User: The target is a DinB family protein from Planctomycetota.

Target sequence: MSSVVSEYLDLLDQQRETIFNEIGPMSDTLLWYRPAPKVWSIGEHLDHTRVINCFTRRLLYFYSPLLWPYARLMRSRPYQTAIDDVYKRPGMPMWVGVFWPPRYKPSRPVSIRFLHDKLRKEHHAFRRFFENRDERILGHTVLADPVIGALNLIQWLRVQGFHDAHHYERVHVRLVNPGYASELSAS

Starting minibinder: SPKKYKIKLRMSAKPGKKADEKHVLNGIEFAKFVIKVVLRRNGEKGKAKVKVKKKDDKKKNRIIFTATLTFKSKDKEAAERLRKNLEAFAKFYQ

In silico complex, binder last:
């Protein structure tokens, strides 16, 4: 039926569509509105998510081929497919903000439709990359994340899902319990 | 049948600061949007009607905005949660 890789790709798409459907139409003013100077706007959370997906995709595209000969040697051996949600570890949200701040200070803010379309395109590119490759090769292609440590490509995909989910949760709380989000100070 | 609810938010801004007043007005518009989202999650169609009164309080050197958000809902508990959440949100603008 479906592989673990297919399930992780489906989660990426499902999470994205859930949050964008919850937001619905939104004016650019509200999208980029910061409740306080150091609190990210909804637009910043979504754009940061897009930027990190793009960066991760490019990282995996560039470095993975260098490691495929070794992965082929190891392809008959077991490999991990799961990883715990690293963003639930104490201190992890602080480190994410330090390494990947929002890049937002454009002269012109973009629309929610633009953010949705661009993020969808990044996730479709992930799907093309992963679906067309042998899972055993993916499982033995290992790249180090400077914060999390050594991860194979299947784990990288799962971590991307956790990363997106943590930002989507911040957006969700902003929309349904804004008093709570304001008391937390920083995104 | 749905009942009518009113939420009053009291916020303030520094006089003569366009950005500060704009920030308060954007907060009020965000509160209106929050009501729309929460109603939609509960399967209800509708949005809040917003009335804003602006008063210059020279003794406190503040511009006081009182926003009344009026909406209809079949779910009393959801409406009370909205009131509490938005009142907490408005304290950020005190």
């Amino acid at each position: 039926m479906s592989s673990v890789v297919s399930e992780y790709l489906d989660l990426l798409d499902q999470q994205r569509e859930t949050i964008f459907n919850e937001i619905g139409p939104m004016s650019d003013t509200l999208l980029w509105y910061r409740p306080a100077p150091k609190v990210w706007s909804i637009g910043e959370h979504l754009d940061h998510t897009r930027v990190i997906n793009c960066f991760t995709r490019r990282l995996l595209y560039f470095y993975s081929p260098l490691l495929w000969p070794y992965a082929r040697l190891m392809r008959s051996r077991p490999y991990q497919t799961a990883i715990d949600d690293v963003y639930k570890r104490p201190g992890m949200p602080m480190w994410v903000g330090v390494f990947w701040p929002p890049r937002y200070k454009p002269s012109r803010p973009v629309s929610i439709r633009f953010l949705h379309d661009k993020l969808r395109k990044e996730h479709h590119a992930f799907r093309r990359f992963f679906e067309n490759r042998d899972e055993r090769i993916l499982g033995h292609t290992v790249l180090a994340d400077p914060v999390i440590g050594a991860l194979n490509l299947i784990q990288w995909l799962r971590v991307q899902g956790f990363h997106d989910a943590h930002h989507y949760e911040r957006v969700h709380v902003r929309l349904v319990n804004p008093g709570y989000a304001s008391e937390l100070s920083a995104s | 049948s749905p009942k009518k609810y009113k939420i009053k938010l009291r916020m303030s801004a520094k006089p003569g600061k366009k950005a500060d007043e704009k920030h308060v007005l954007n907060g009020i518009e965000f509160a209106k949007f929050v009501i729309k989202v929460v109603l939609r999650r509960n399967g209800e169609k509708g949005k809040a009607k917003v009335k804003v009164k602006k008063k210059d309080d020279k003794k406190k050197n503040r511009i006081i905005f009182t926003a009344t958000l009026t909406f209809k809902s079949k779910d009393k508990e959801a409406a009370e949660r909205l009131r509490k959440n938005l009142e907490a949100f408005a304290k950020f603008y005190q």

Advisor: All structures and binding outcomes here are computed, not measured.

User: The first round's binder substitutions, p.Gly27Ile, p.Val34Phe and p.Phe89Ala, would impair target recognition. True?

Advisor: True, predicted recognition falls sharply, so the starting design remains the baseline. Binder Val34 rests against target Leu175 and Pro178, Phe89 shares that proline, and Gly27 grazes target Tyr33. The variant has no reliable pose; added bulk may crowd this patch while alanine removes packing.

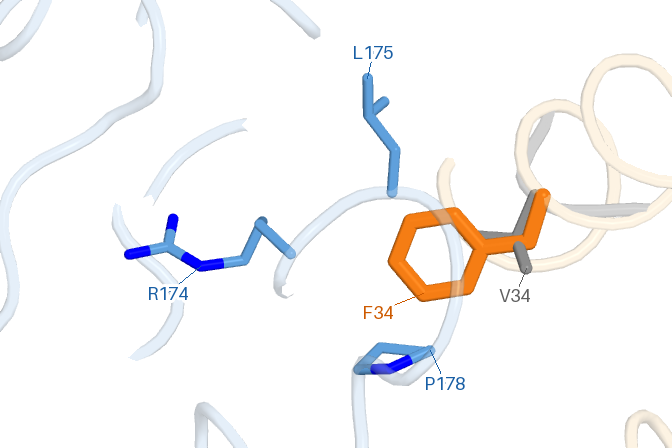
p.Val34Phe overlaid on the baseline pose, old side chain gray and new orange, with target Arg174, Leu175 and Pro178 blue. These views use one predicted model apiece and draw its polar contacts as dashes; some don't hold up in repeat predictions, and the text doesn't count them.

User: Tell me whether p.Phe30Ile, p.Arg41Glu and p.Asn85Thr affect binding.

Advisor: They seem to: predicted binding weakens greatly, leaving placement uncertain. Binder Phe30 nestles among target Leu30, Tyr33, Ile42 and Arg174, Arg41 forms a salt bridge with target Glu22, and Asn85 hydrogen-bonds to target Val176's backbone. The charge reversal could turn attraction into repulsion.

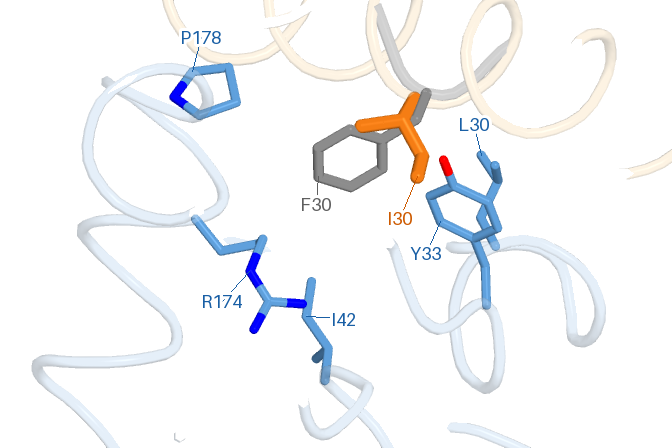
p.Phe30Ile overlaid on the baseline pose, with target Leu30, Tyr33, Ile42 and Arg174.

User: Does the p.Val37His, p.Lys51Glu variant bind less well than the baseline?

Advisor: No, it is predicted to bind better and becomes the baseline. On the binder's first helix, His37 keeps valine's contact with target Leu175 and also reaches target Glu22, hydrogen-bonding to its backbone. That plausibly outweighs contacts lost with target Ile23. Binder strand position 51 makes no lasting contact, though it may contribute.

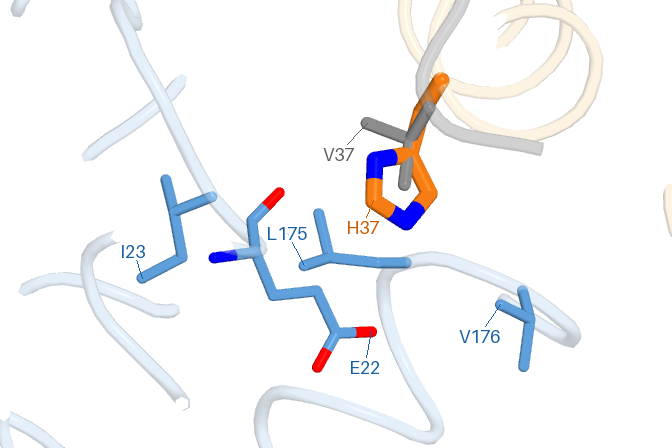
p.Val37His with target Glu22, Ile23, Leu175 and Val176.

User: My colleague thinks p.Lys8Thr, p.Ile63Val and p.Phe89His make binding poorer. Is that so?

Advisor: No, predicted binding is stronger, and all three carry forward. On the binder's second helix, His89 retains phenylalanine's packing against target Pro178 but not Tyr33. Neither strand position, 8 or 63, steadily touches the target, so the contacts leave the gain unexplained.

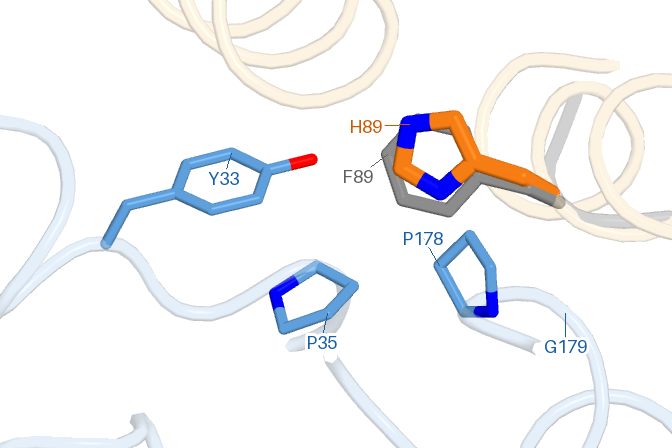
p.Phe89His with target Tyr33, Pro35 and Pro178.

User: Compare the p.His23Ala, p.Asn26Glu, p.Tyr93Pro variant with the baseline: which binds more tightly?

Advisor: The baseline, by a wide predicted margin. Binder positions 23 and 93 lose hydrogen bonds to target Pro35's backbone and Tyr33, respectively, and bonds to target Glu22's backbone also disappear. Binder Glu26 adds contact with target Thr29, apparently too little to compensate.

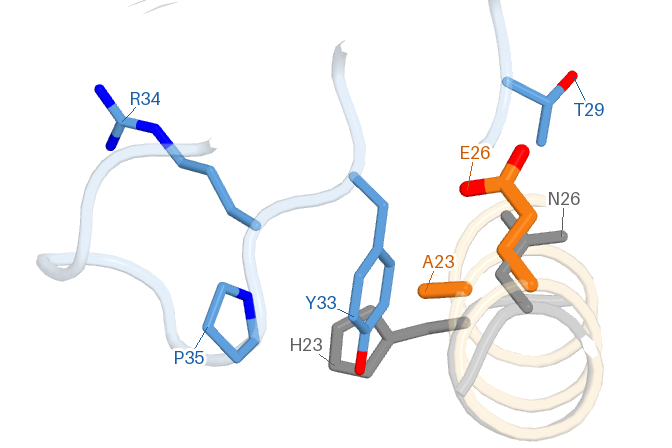
p.Asn26Glu and p.His23Ala with target Thr29, Tyr33 and Pro35.

User: Introducing p.Phe33Leu, p.His37Ile and p.Phe92Tyr would impair recognition. True?

Advisor: True, modelled recognition is far worse, with no dependable pose. Binder Phe33 covers target Met26, Leu30 and Leu175, while Phe92 meets target Pro35, Ala36 and Gly179. Leucine offers less packing surface, and isoleucine cannot replace His37's hydrogen bonds to target Glu22; either could matter.

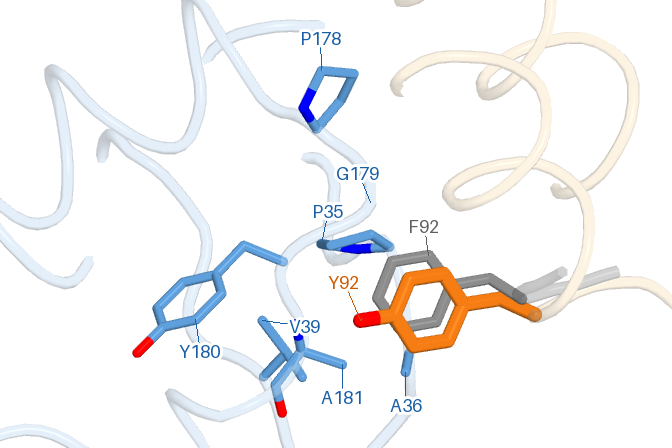
p.Phe92Tyr with target Pro35, Ala36 and Gly179.

User: Tell me whether p.Glu29Ser, p.Phe30Arg and p.Arg40Gln change binding.

Advisor: Apparently so: computed binding drops steeply, and the pose is unresolved. Binder Glu29 only brushes target Leu30, and Arg40 bonds to target Glu22's backbone. I suspect the cost of putting a charge into Phe30's largely hydrophobic site, beside target Arg174.

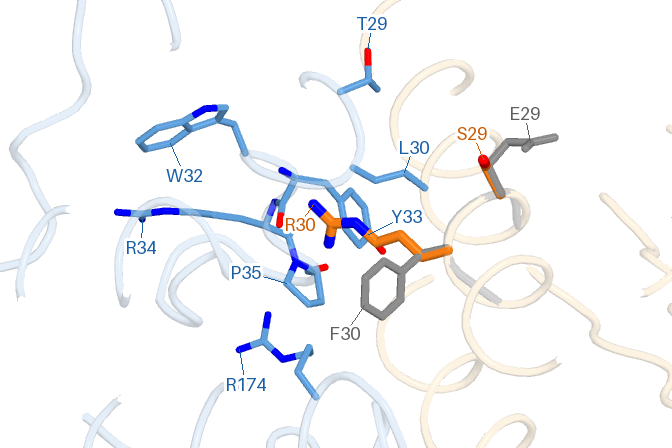
p.Phe30Arg and p.Glu29Ser overlaid on the baseline pose, with target Leu30, Tyr33 and Arg174.

User: Does the p.His23Asn, p.Ala48Val variant bind less well?

Advisor: Yes, much less well in the prediction. Binder Asn23 loses histidine's hydrogen bond and packing with target Pro35, merely skimming target Tyr33 and Arg34. Packing shifts elsewhere too. Binder loop position 48 has no stable contact, making the histidine's loss the likelier cause.

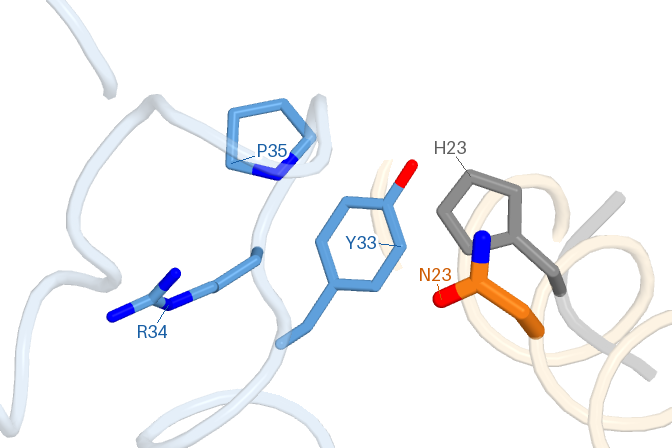
p.His23Asn with target Tyr33, Arg34 and Pro35.

User: My colleague expects poorer binding from p.Glu29Pro, p.Phe30Tyr and p.His37Gln. Your opinion?

Advisor: The prediction agrees: far poorer, without a trustworthy pose. Proline may disrupt the binder's first helix, tyrosine brings a hydroxyl into Phe30's mostly nonpolar site, and glutamine may not reproduce His37's bonds to target Glu22.

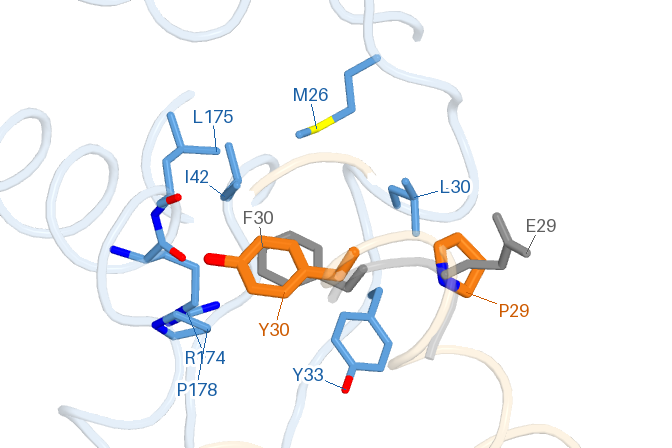
p.Phe30Tyr and p.Glu29Pro overlaid on the baseline pose, with target Leu30, Tyr33 and Ile42.

User: Which binds more tightly, the p.Asn85Leu, p.His89Leu variant or the baseline?

Advisor: The baseline is predicted to, by far; the variant cannot be placed reliably. Leucine's side chain cannot supply binder Asn85's hydrogen bond to target Val176, and may fit target Pro178 less well than His89's flat ring.

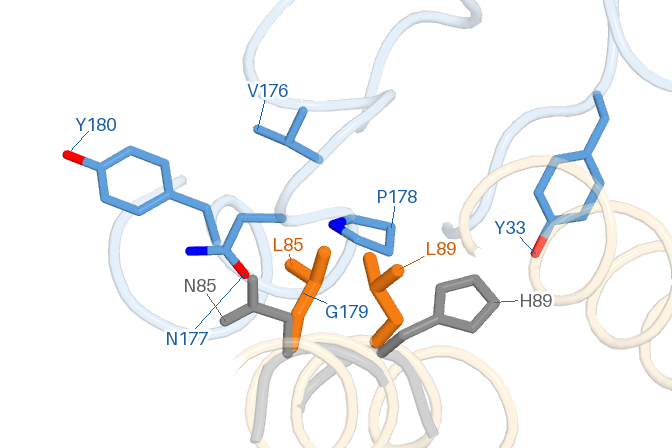
p.Asn85Leu and p.His89Leu overlaid on the baseline pose, with target Val176, Asn177 and Pro178.

User: Together, p.His23Tyr, p.Phe33Trp and p.Arg41Glu would impair recognition. True?

Advisor: True, predicted recognition suffers badly, and no clear pose emerges. Tyrosine may disturb binder His23's bond to target Pro35, tryptophan may overfill Phe33's site, and glutamate forfeits the salt bridge to target Glu22.

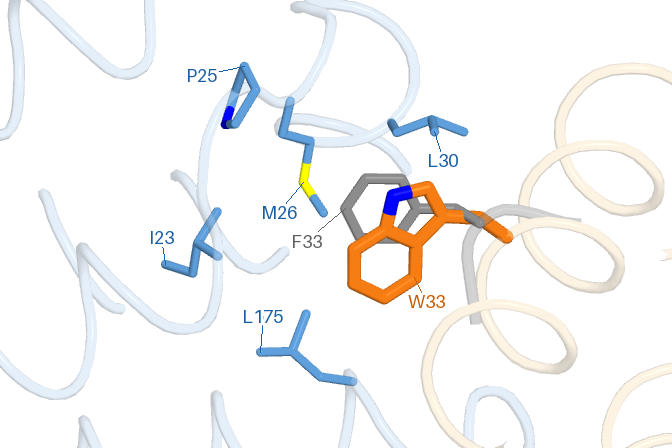
p.Phe33Trp with target Met26, Leu30 and Leu175.

User: Tell me whether p.Gly27Leu and p.Asn85Thr affect binding.

Advisor: They seem to: modelled binding is much weaker, its geometry uncertain. Leucine may crowd target Tyr33, which glycine just touches, while threonine may be too short to reach target Val176's backbone.

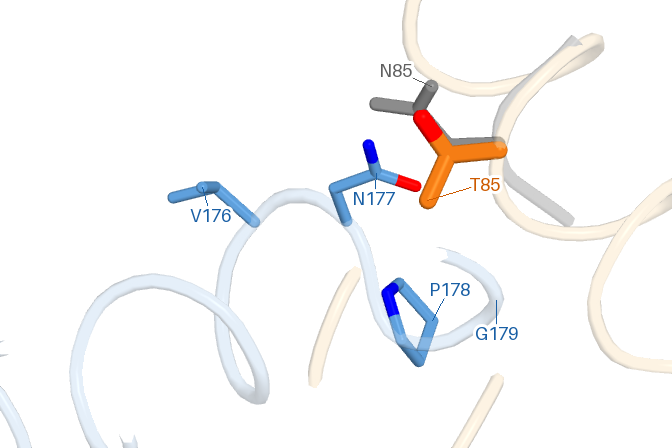
p.Asn85Thr overlaid on the baseline pose, with target Val176 and Asn177.

User: Does the p.Glu29Asn, p.Arg41Gln, p.Phe92Tyr variant bind less well?

Advisor: Yes, predicted binding is far weaker, with no convincing placement. Neutral glutamine cannot keep the salt bridge to target Glu22, and tyrosine's hydroxyl may sit poorly near target Pro35 and Ala36. This round cannot separate the effects.

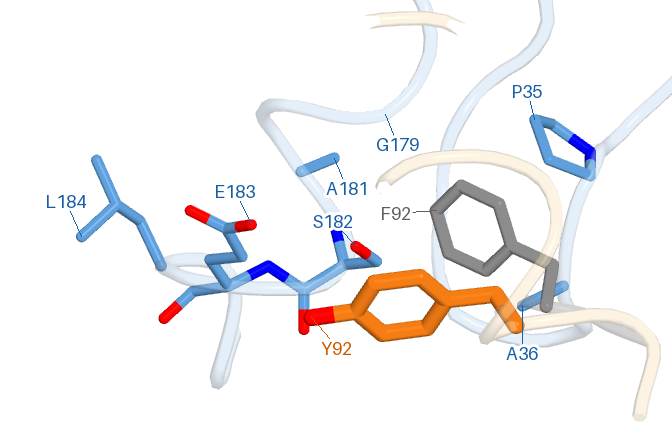
p.Phe92Tyr overlaid on the baseline pose, with target Pro35, Ala36 and Gly179.

User: Is my colleague right that p.Lys36Glu and p.Tyr93His weaken binding?

Advisor: No, predicted binding strengthens, making this the baseline. Binder His93 keeps a hydrogen bond to target Tyr33 and now packs against it, suggesting the smaller ring fits better. Binder position 36 lacks persistent contact, but its effect is not isolated. Meanwhile, binder His23 switches from target Pro35 to Arg34's backbone, and binder Arg40 loses its backbone bond.

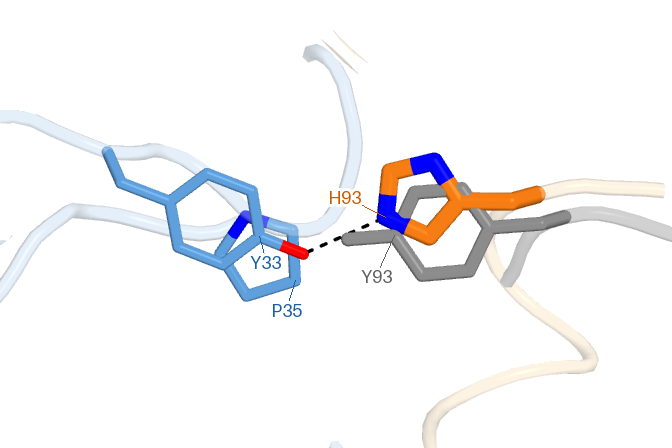
p.Tyr93His with target Tyr33 and Pro35.

User: Compare the p.Phe33Val, p.Asn85Met, p.Leu86Phe variant with the baseline: which binds tighter?

Advisor: The baseline has a large predicted advantage, and the variant's pose is doubtful. Valine may underfill binder Phe33's hydrophobic site, methionine likely sacrifices the bond to target Val176, and phenylalanine may crowd target Pro178, where binder Leu86 rests.

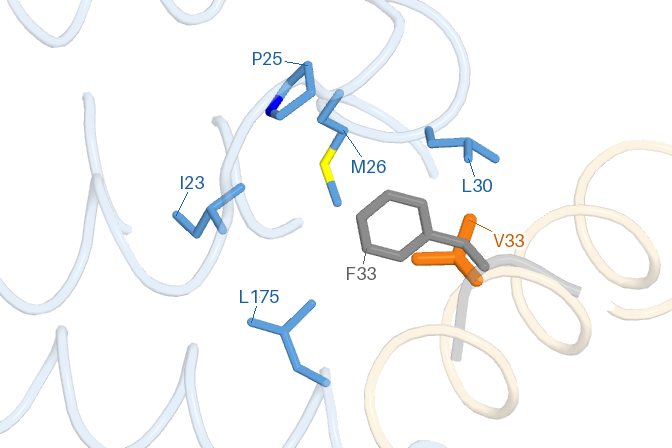
p.Phe33Val overlaid on the baseline pose, with target Met26, Leu30 and Leu175.

User: Making p.Phe33Leu, p.Val34Lys and p.His93Gln would impair recognition. True?

Advisor: True, computed recognition plummets, leaving no credible pose. Lysine would put charge against nonpolar target Leu175 and Pro178, while the other substitutions remove rings that contact target Leu30 and Tyr33.

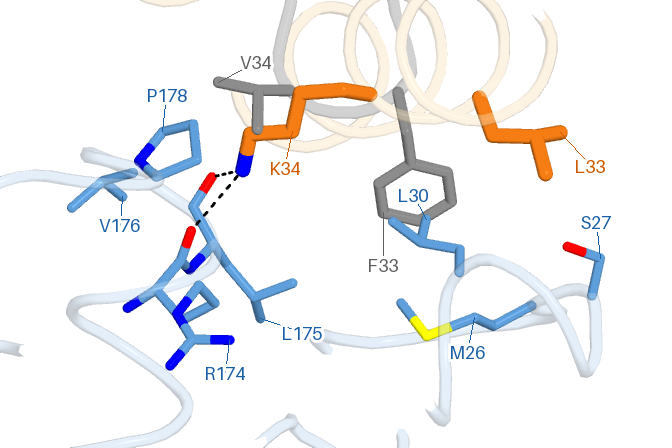
p.Val34Lys and p.Phe33Leu with target Leu30, Leu175 and Pro178.

User: Tell me whether p.Glu29Arg and p.Phe33Ile alter binding.

Advisor: They appear to: predicted binding weakens severely, with placement unsettled. Binder Glu29 scarcely meets target Leu30, so the likelier problem is isoleucine failing to cover target Met26, Leu30 and Leu175 as phenylalanine does.

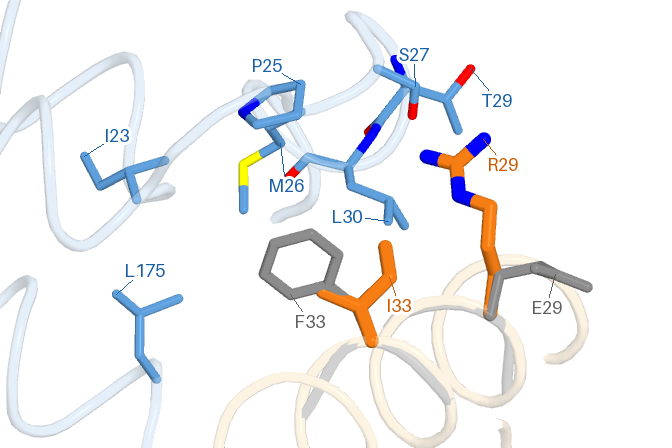
p.Phe33Ile and p.Glu29Arg overlaid on the baseline pose, with target Met26, Leu30 and Leu175.

User: Which design is best overall, and what does this target want?

Advisor: The current baseline, predicted to bind far better than the start: SPKKYKITLRMSAKPGKKADEKHVLNGIEFAKFVIEHVLRRNGEKGKAKVEVKKKDDKKKNRVIFTATLTFKSKDKEAAERLRKNLEAHAKFHQ

It carries p.Lys8Thr, p.Lys36Glu, p.Val37His, p.Lys51Glu, p.Ile63Val, p.Phe89His and p.Tyr93His, and its interface is confidently modelled.

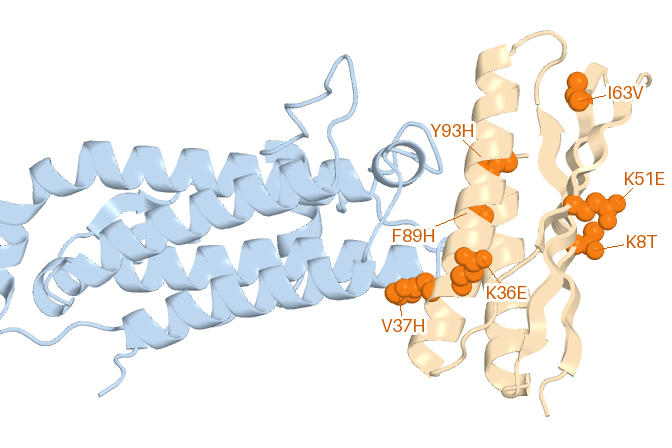
The final complex, target pale blue and binder pale orange, with substituted side chains as orange spheres.

The predictions favor a hydrophobic center on the binder's first helix: Phe30, Phe33 and compact Val34, covering the patch around target Leu30, Leu175 and Pro178. Polar partners flank it, with binder His37 and positive Arg41 engaging target Glu22, and His23 bonding to the backbone at target Arg34.

On the second helix, they favor Asn85 for target Val176's backbone, Leu86 against target Pro178, Phe92 against target Pro35 and Ala36, and histidines at 89 and 93 beside target Tyr33.

They disfavor bulk at binder position 27, charge in the hydrophobic center, proline in the helices, and replacing Phe30, Phe33, Arg41 or Asn85. Because every round combines substitutions, these individual preferences remain inferences.